Designing a minibinder for an archaeal flavoprotein domain

A methionine offers its flexible, oily side chain from a helix of the target, a flavoprotein domain-containing protein from Candidatus Altarchaeales. The site also takes in polar loops and a stretch bearing lysine and arginine.

The target sequence is: MKILWCITGAGQFLKECVEILDGNNDIKTVAISEAGEDVLKMYGIKLNTEHKILEKEQGKAFPFCGKVCKGDYDLIIAAPVTSNTVAKLAYGISDSLITVIITQAIKSAIPIYLLPTDISEGYSITPKGRKIYVKVREIDKENIERIAKQGIKILKSPKEIKNLMV

The starting binder, a helical design of 68 residues, is: HNRRLSGLSDDIVLDVVDLMSQYAGFDDDEYVDYFRNLRDYTVDELREAFERIGVDPEEAREMLRRVQ

Computed backbone of the complex, before any changes:
């Protein structure tokens, strides 16, 4: 199986997501938003994946996304995904590497599993070890529902990603 | 001229953002946004942010010395 894993700029769930993706040989490519790269640096997390696609290194047309159209990937996992990225997807905005990948996957009928950070309220841990609150607004819940209607499979925890990889 | 914080290491940026978070109660998005954008602030803009947030004056002065 050839999996494309997309990372956006959220701290919540990031460590668990990286532990899962680094432990799996089916993850062929990791696509990383500019904010996602900054958050990885913020937490001091190093990806061991051989094939990384960085948004900041792409041209305006996001030429990497042509590989999604060609069927180079069997599955898209987007985790973690910020409320901002969910909002863009909910309203058909495709102006970033990750939103273009997901849009192309929808058009190509490639299965998409997405773990939003705003699925439930709680805490995340700062790089200095302090708890910070993860807020969930009603609009965040509505946006998640809207993308689910587009055929995106909504995950509730990093544990559910492990279940995909049996 | 009031210079930008563009030369700060990631470790110092984290120390500044974490200090602000302690007093402002940043959520995850705010923490990330400040980490990504702090280097675009001037020293005066950072001082004003510390005052607005209510960072302890002694801690604010110490941090302002570290970033200059």
């Amino acid at each position: 199986m050839k999996i494309l894993w997309c990372i956006t700029g959220a701290g919540q769930f990031l460590k668990e997501c990286v532990e899962i993706l680094d432990g799996n040989n089916d993850i062929k490519t990791v696509a990383i938003s500019e904010a996602g790269e900054d958050v990885l640096k913020m937490y001091g997390i190093k990806l061991n994946t051989e094939h990384k696609i960085l948004e900041k290194e792409q041209g305006k047309a996001f030429p990497f996304c042509g590989k999604v159209c060609k069927g180079d990937y069997d599955l898209i996992i987007a985790a973690p995904v910020t409320s901002n990225t969910v909002a863009k997807l909910a309203y058909g905005i495709s102006d970033s590497l990750i939103t273009v990948i997901i849009t192309q996957a929808i058009k190509s009928a490639i299965p998409i599993y997405l773990l939003p950070t705003d699925i439930s309220e709680g805490y995340s841990i700062t790089p200095k070890g302090r708890k910070i609150y993860v807020k969930v607004r009603e609009i965040d819940k509505e946006n998640i529902e809207r993308i689910a209607k587009q055929g995106i499979k909504i995950l509730k925890s990093p544990k559910e990603i492990k279940n995909l990889m049996v | 001229h009031n210079r930008r914080l563009s030369g700060l290491s990631d470790d110092i940026v984290l120390d500044v953002v974490d200090l602000m978070s302690q007093y402002a109660g940043f959520d995850d998005d705010e923490y990330v946004d400040y980490f990504r954008n702090l280097r675009d602030y001037t020293v005066d803009e950072l001082r004003e942010a510390f005052e607005r947030i209510g960072v302890d004056p002694e801690e604010a002065r110490e941090m302002l010395r570290r970033v200059q």

All structures and outcomes here are a computer model's expectations, not measurements, and real binding may differ.

At the start, Asp15 and Asp18 on the binder's first helix pair with the target's Lys128 and Arg130. On its second helix, Tyr31, Val32 and Phe35 gather around the target's Met42. Each trial edits the running best.

What does p.His1Gly do at the binder's tip? Predicted affinity is higher, and the edit is kept. Neither residue makes lasting contact with the target. Elsewhere, the target's Met42 gains binder Leu14 as a neighbour and loses binder Val32, but this exchange does not clearly explain the gain.

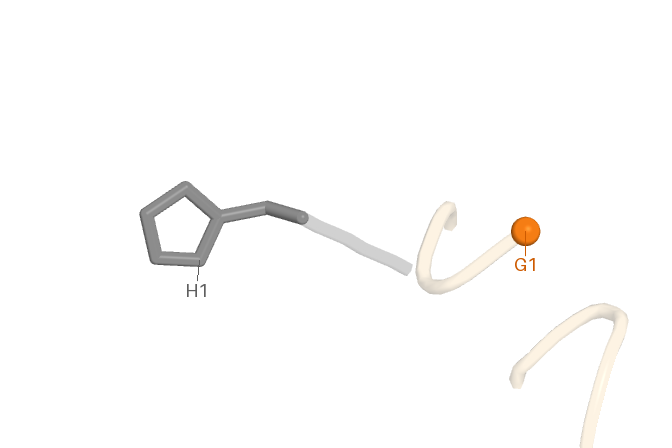
The p.His1Gly site, with the old binder laid onto the new pose; close-ups show old side chains in gray, new ones in orange and target residues in blue, though none is near enough here. The close-ups each come from a single predicted structure, whose polar contacts are dashed; the text goes by what most predictions agree on, which may be fewer bonds.

How does p.Asp27Asn/p.Val32Leu fare? It gives higher predicted affinity and becomes the running best. In the binder's loop, Asp27 only grazes the target's Ile132 and Tyr133, whereas Asn27, in a shifted pose, hydrogen-bonds to the target's Asp118. On the second helix, Leu32 extends valine's contact with target Val39 to Ala35 and Met42. A neutral amide plausibly suits an acidic neighbour, and leucine may fill the hydrophobic patch better, but the credit cannot be divided.

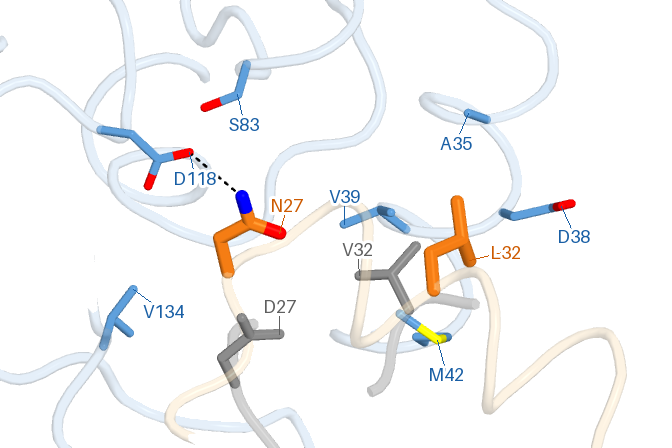
The edits p.Asp27Asn/p.Val32Leu, with target residues including Ala35, Val39, Met42 and Asp118.

What follows from p.Phe26Leu/p.Phe35Tyr? Predicted affinity is lower, so the pair is dropped. Binder loop position 26 brushes the target's Ile132 and Val134 either way, and Tyr35 rests on target Met42 as phenylalanine does. Binder Asn27 loses its hydrogen bond while neighbouring Asp28 gains others, leaving the cause unclear.

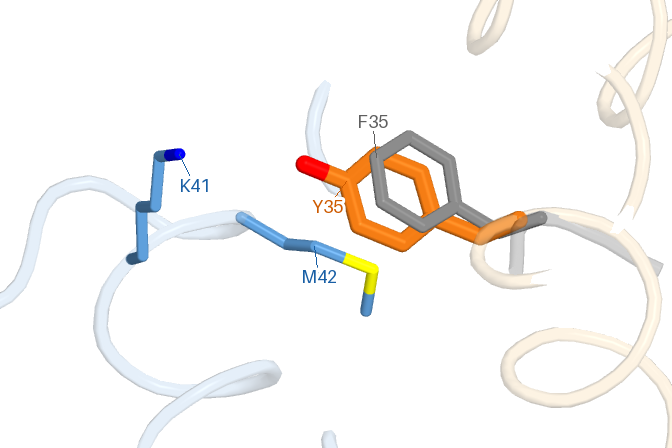
The edit p.Phe35Tyr beside the target's Lys41 and Met42.

Where does p.Ser21Phe/p.Asp28Thr lead? To much lower predicted affinity, and neither edit stays. Asp28, on the binder's second helix, hydrogen-bonds to the backbone of the target's Gly11 and Gln12; threonine loses those bonds and merely skims the surface. On the first helix, position 21 trades slight contact with target Ile132 for packing against Pro127. Carboxylates suit exposed backbone amides, so losing one is a plausible cost, though the added ring may also contribute.

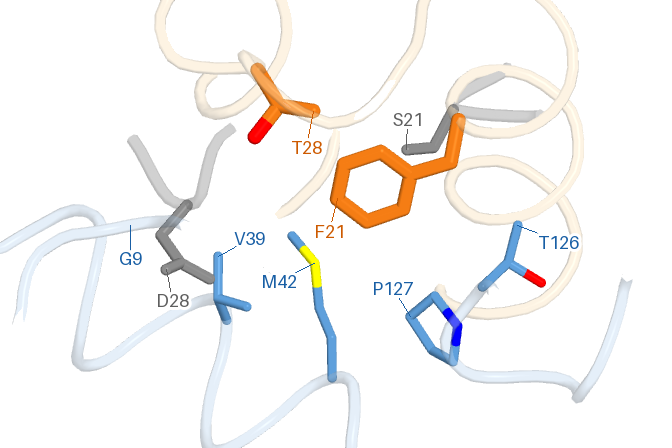
The edits p.Ser21Phe/p.Asp28Thr near target Gly9, Val39 and Pro127, with the old binder laid onto the new pose.

What about p.Asp29Glu/p.Arg61Glu? Predicted affinity is far lower, and the running best stands. Asp29, on the binder's second helix, hydrogen-bonds to the target's Thr82 and the backbone of Ser83 and Asn84. Glutamate stays there but loses the Thr82 bond, suggesting that the same charge on a longer arm fits poorly. Binder position 61, on the fourth helix, has no stable target contact, although its charge reversal could matter indirectly.

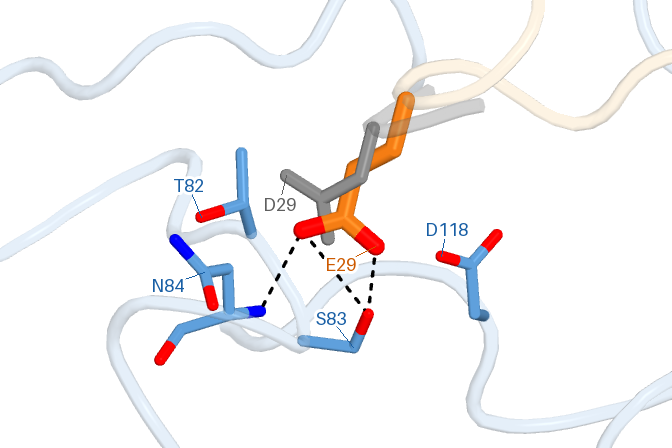
The edit p.Asp29Glu with the target's Thr82, Ser83 and Asn84.

How does the design respond to p.Leu14Phe/p.Asp28Ser? With much lower predicted affinity, so both are discarded. The pose moves, and first-helix position 14 goes from the target's Pro127 and Lys128 to Thr126, Lys128 and Arg130. Binder Ser28 bonds to target Asp118 but gives up the Gly11 and Gln12 backbone. That loss echoes the threonine variant and hints that aspartate matters here.

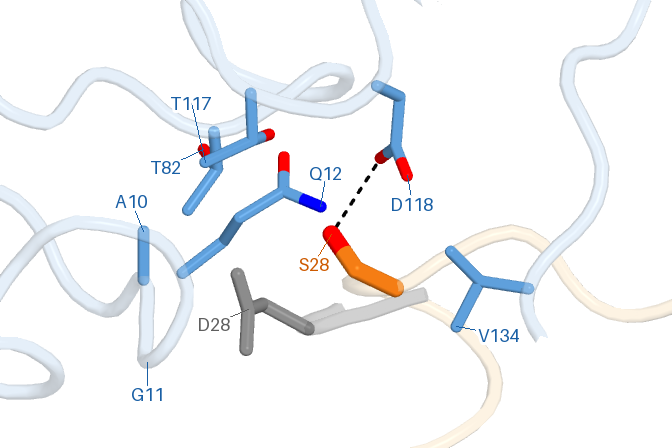
The edit p.Asp28Ser among target Gly11, Gln12, Asp118 and Val134.

What happens with p.Leu14Ile/p.Phe35Leu? Predicted affinity ends up far lower, and the pair is set aside. Binder Ile14 keeps leucine's partners and adds the target's Met42, which binder Leu35 still touches. The binder's loop, however, loses hydrogen bonds from Gly25 to target Lys135 and from Asn27 to target Asp118. Altered side-chain shapes may seat the whole binder less well.

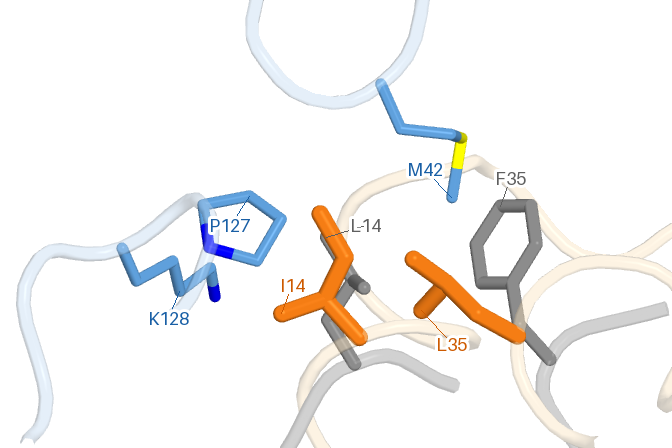
The edits p.Leu14Ile/p.Phe35Leu with the target's Met42, Pro127 and Lys128.

And p.Leu14Phe/p.Phe35Tyr, at the same positions? Predicted affinity is higher, making this the running best. Binder Phe14 retains the target's Pro127 and Lys128 and also reaches Met42, where Tyr35 preserves the earlier ring's contact. Binder Asp28 gains hydrogen bonds to target Thr117 and, through its own backbone, Asp118, despite nearing a like charge; binder Asn27 loses its bond. The ring at 14 may bridge the hydrophobic surfaces better. Both edits have appeared in losing pairs, so their company evidently matters.

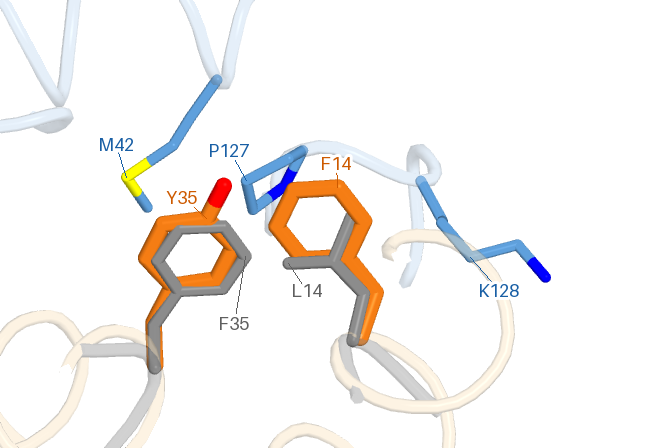
The edits p.Leu14Phe/p.Phe35Tyr with the target's Met42, Pro127 and Lys128.

What comes of p.Ile12Gln/p.Phe26Leu? Lower predicted affinity, and neither is retained. Position 12, on the binder's first helix, has no settled target partner before or after, and position 26 remains at the fringe near target Val134. The contacts do not explain the decline, though both trials containing Leu26 lose ground.

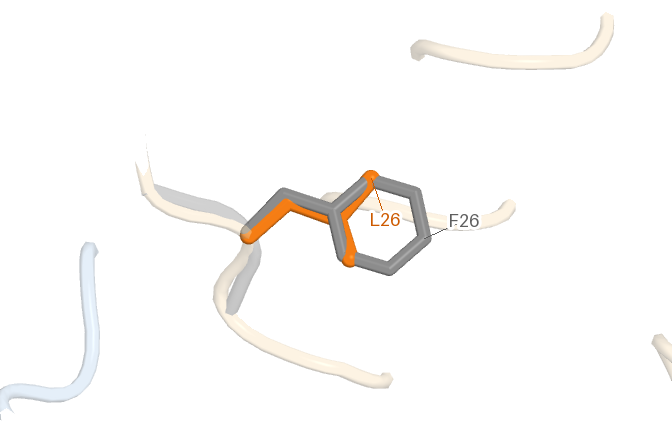
The edit p.Phe26Leu, with no target residue near enough to draw.

What is the effect of p.Phe14Trp/p.Asn27Tyr? Predicted affinity is much lower, and the edits are dropped. Beforehand, binder Phe14 lies against the target's Met42, Pro127 and Lys128, and binder Asn27 against Asp118. The variant cannot be placed reliably, so crowding by the larger rings is only a guess.

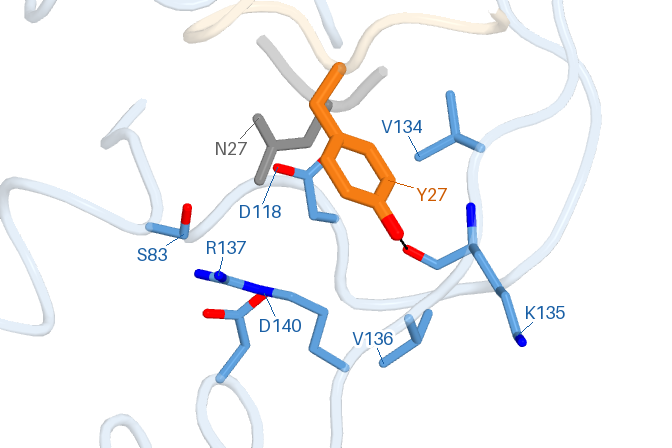
The edit p.Asn27Tyr with target Ser83, Asp118, Val134 and Arg137.

How does p.Asp18Glu do on its own? Its predicted affinity is far lower, so aspartate stays. Binder Asp18 both hydrogen-bonds to the target's Thr126 and forms a salt bridge with Arg130. Glutamate keeps the bridge but loses Thr126. This isolated edit suggests that charge is not enough, and that the shorter side chain serves both partners.

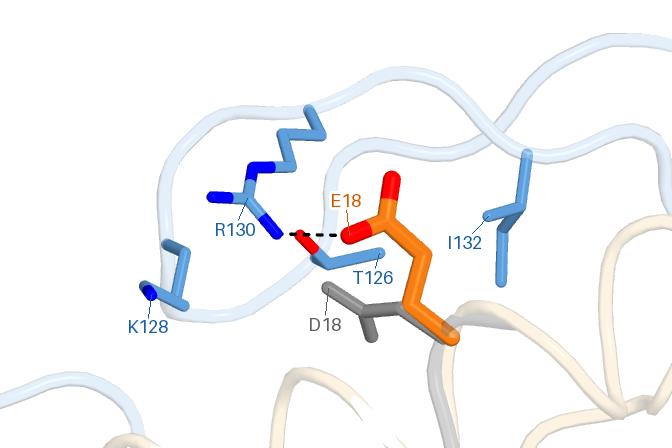
The edit p.Asp18Glu beside target Thr126, Lys128 and Arg130.

What does the charge reversal p.Arg3Asp bring? Predicted affinity is essentially unchanged, and the running best keeps arginine. Neither residue, in the binder's opening loop, engages the target steadily, which fits the indifference.

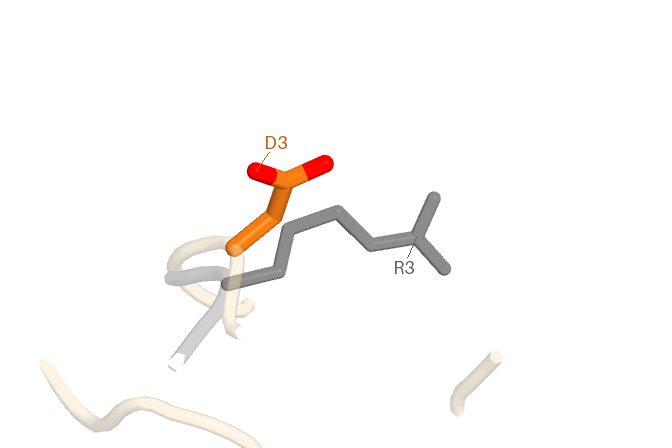
The edit p.Arg3Asp, with no target residue within drawing distance.

How does p.Asp15Leu/p.Asn27His turn out? Much lower in predicted affinity, and it goes no further. Leucine cannot replace binder Asp15's salt bridges to the target's Lys128 and Arg130, and histidine may fit less well than asparagine beside target Asp118. With no dependable pose for the variant, either explanation is tentative.

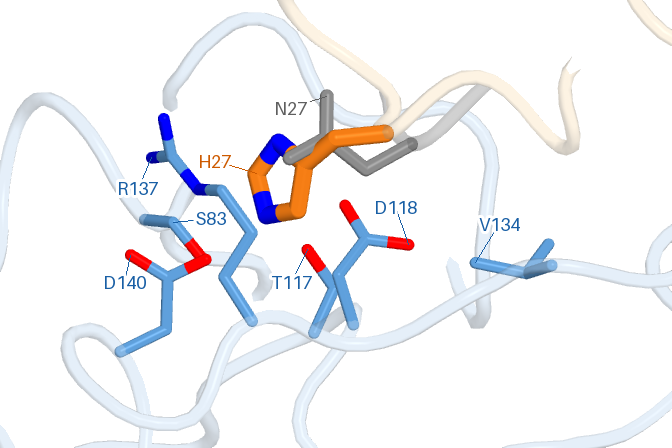
The edit p.Asn27His laid onto the earlier design's pose, near target Ser83, Thr117 and Asp118.

What happens with p.Ser21Ala? Predicted affinity holds about level, and serine remains. Both binder side chains sit against the target's Ile132, so the hydroxyl appears dispensable.

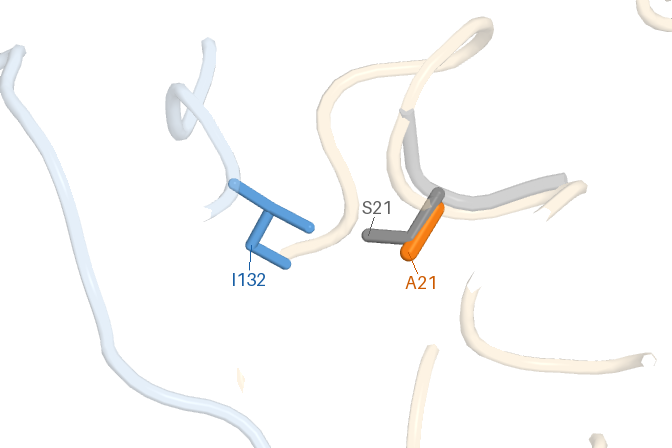
The edit p.Ser21Ala next to the target's Ile132.

Where does p.Phe14Tyr/p.Asp29Thr take the design? Predicted affinity is far lower, and both edits are left behind. Binder Tyr14 keeps the same partners as phenylalanine. Binder Thr29 still touches the target's Asn84 but loses aspartate's hydrogen bonds to Thr82, Ser83 and Asn84, making it the likelier cause.

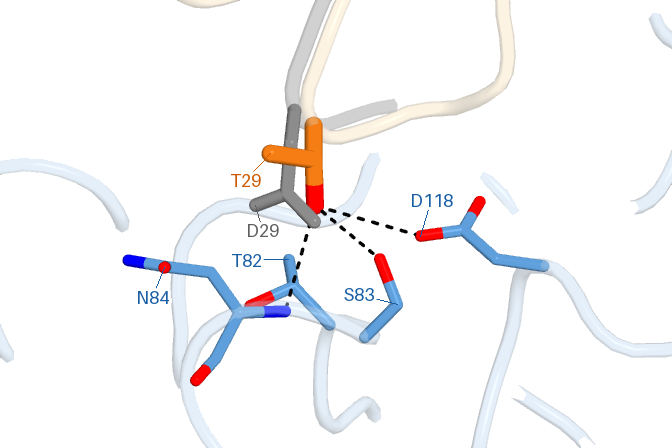
The edit p.Asp29Thr with the target's Thr82, Ser83 and Asn84.

What about p.Asp15Gln/p.Gln22Phe, on the binder's first helix? The result is lower predicted affinity, so the running best stands. Position 22 goes from grazing target Ile132 to lying against Arg130. Meanwhile, Gln15 loses aspartate's salt bridges, and binder Asp18 loses its own. The new packing apparently cannot repay the lost charge pairing.

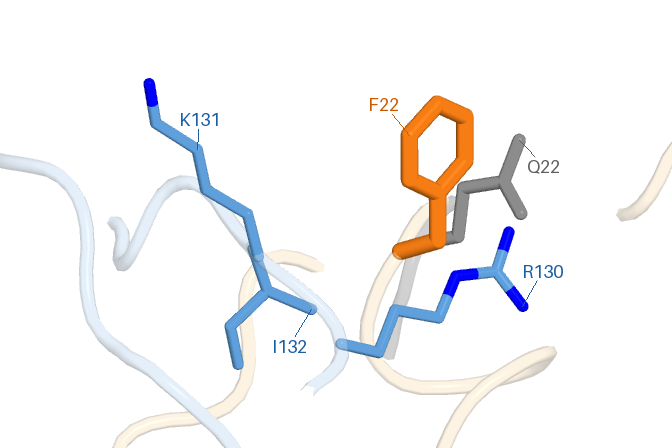
The edit p.Gln22Phe beside target Arg130, Lys131 and Ile132.

How does p.Asp29Ser fare alone? Predicted affinity is much lower, and the edit is not kept. Binder Asp29's network with the target's Thr82, Ser83 and Asn84 gives way to a complex too uncertain to read. Together with the glutamate and threonine variants, this suggests a need for both aspartate's carboxylate and its length.

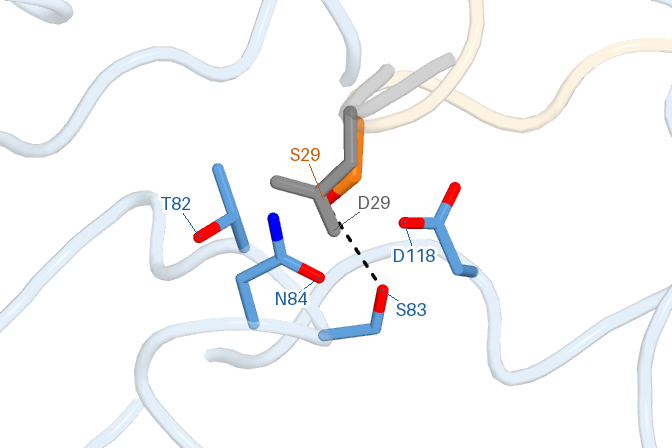
The edit p.Asp29Ser with the target's Thr82, Ser83 and Asn84.

The overall best design carries p.His1Gly/p.Leu14Phe/p.Asp27Asn/p.Val32Leu/p.Phe35Tyr. Its predicted affinity is far higher than the starting binder's, and its interface is modelled with confidence.

Its sequence is: GNRRLSGLSDDIVFDVVDLMSQYAGFNDDEYLDYYRNLRDYTVDELREAFERIGVDPEEAREMLRRVQ

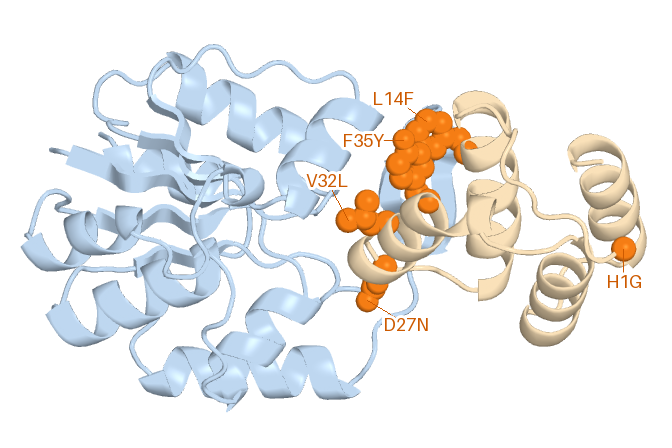
The whole final complex, with the target pale blue, the binder pale orange and side chains that differ from the start as orange spheres.

The predictions favor a binder with precisely placed aspartates: Asp18 for the target's Thr126 and Arg130, and Asp29 for its Thr82 to Asn84 segment. Paired edits also support binder Asp28 against the target's Gly11 and Gln12 backbone, and binder Asp15 against its Lys128 and Arg130. Around the target's Met42, they favor a hydrophobic, largely aromatic cluster of binder Phe14, Tyr31, Leu32 and Tyr35, and beside the target's Asp118, a modest, neutral Asn27.

They argue against lengthening or neutralizing those aspartates and, less certainly, against rings at binder positions 21 and 27 or leucine at 26 and 35. Above all, they favor matching a side chain's length as well as its charge to the target's polar groups.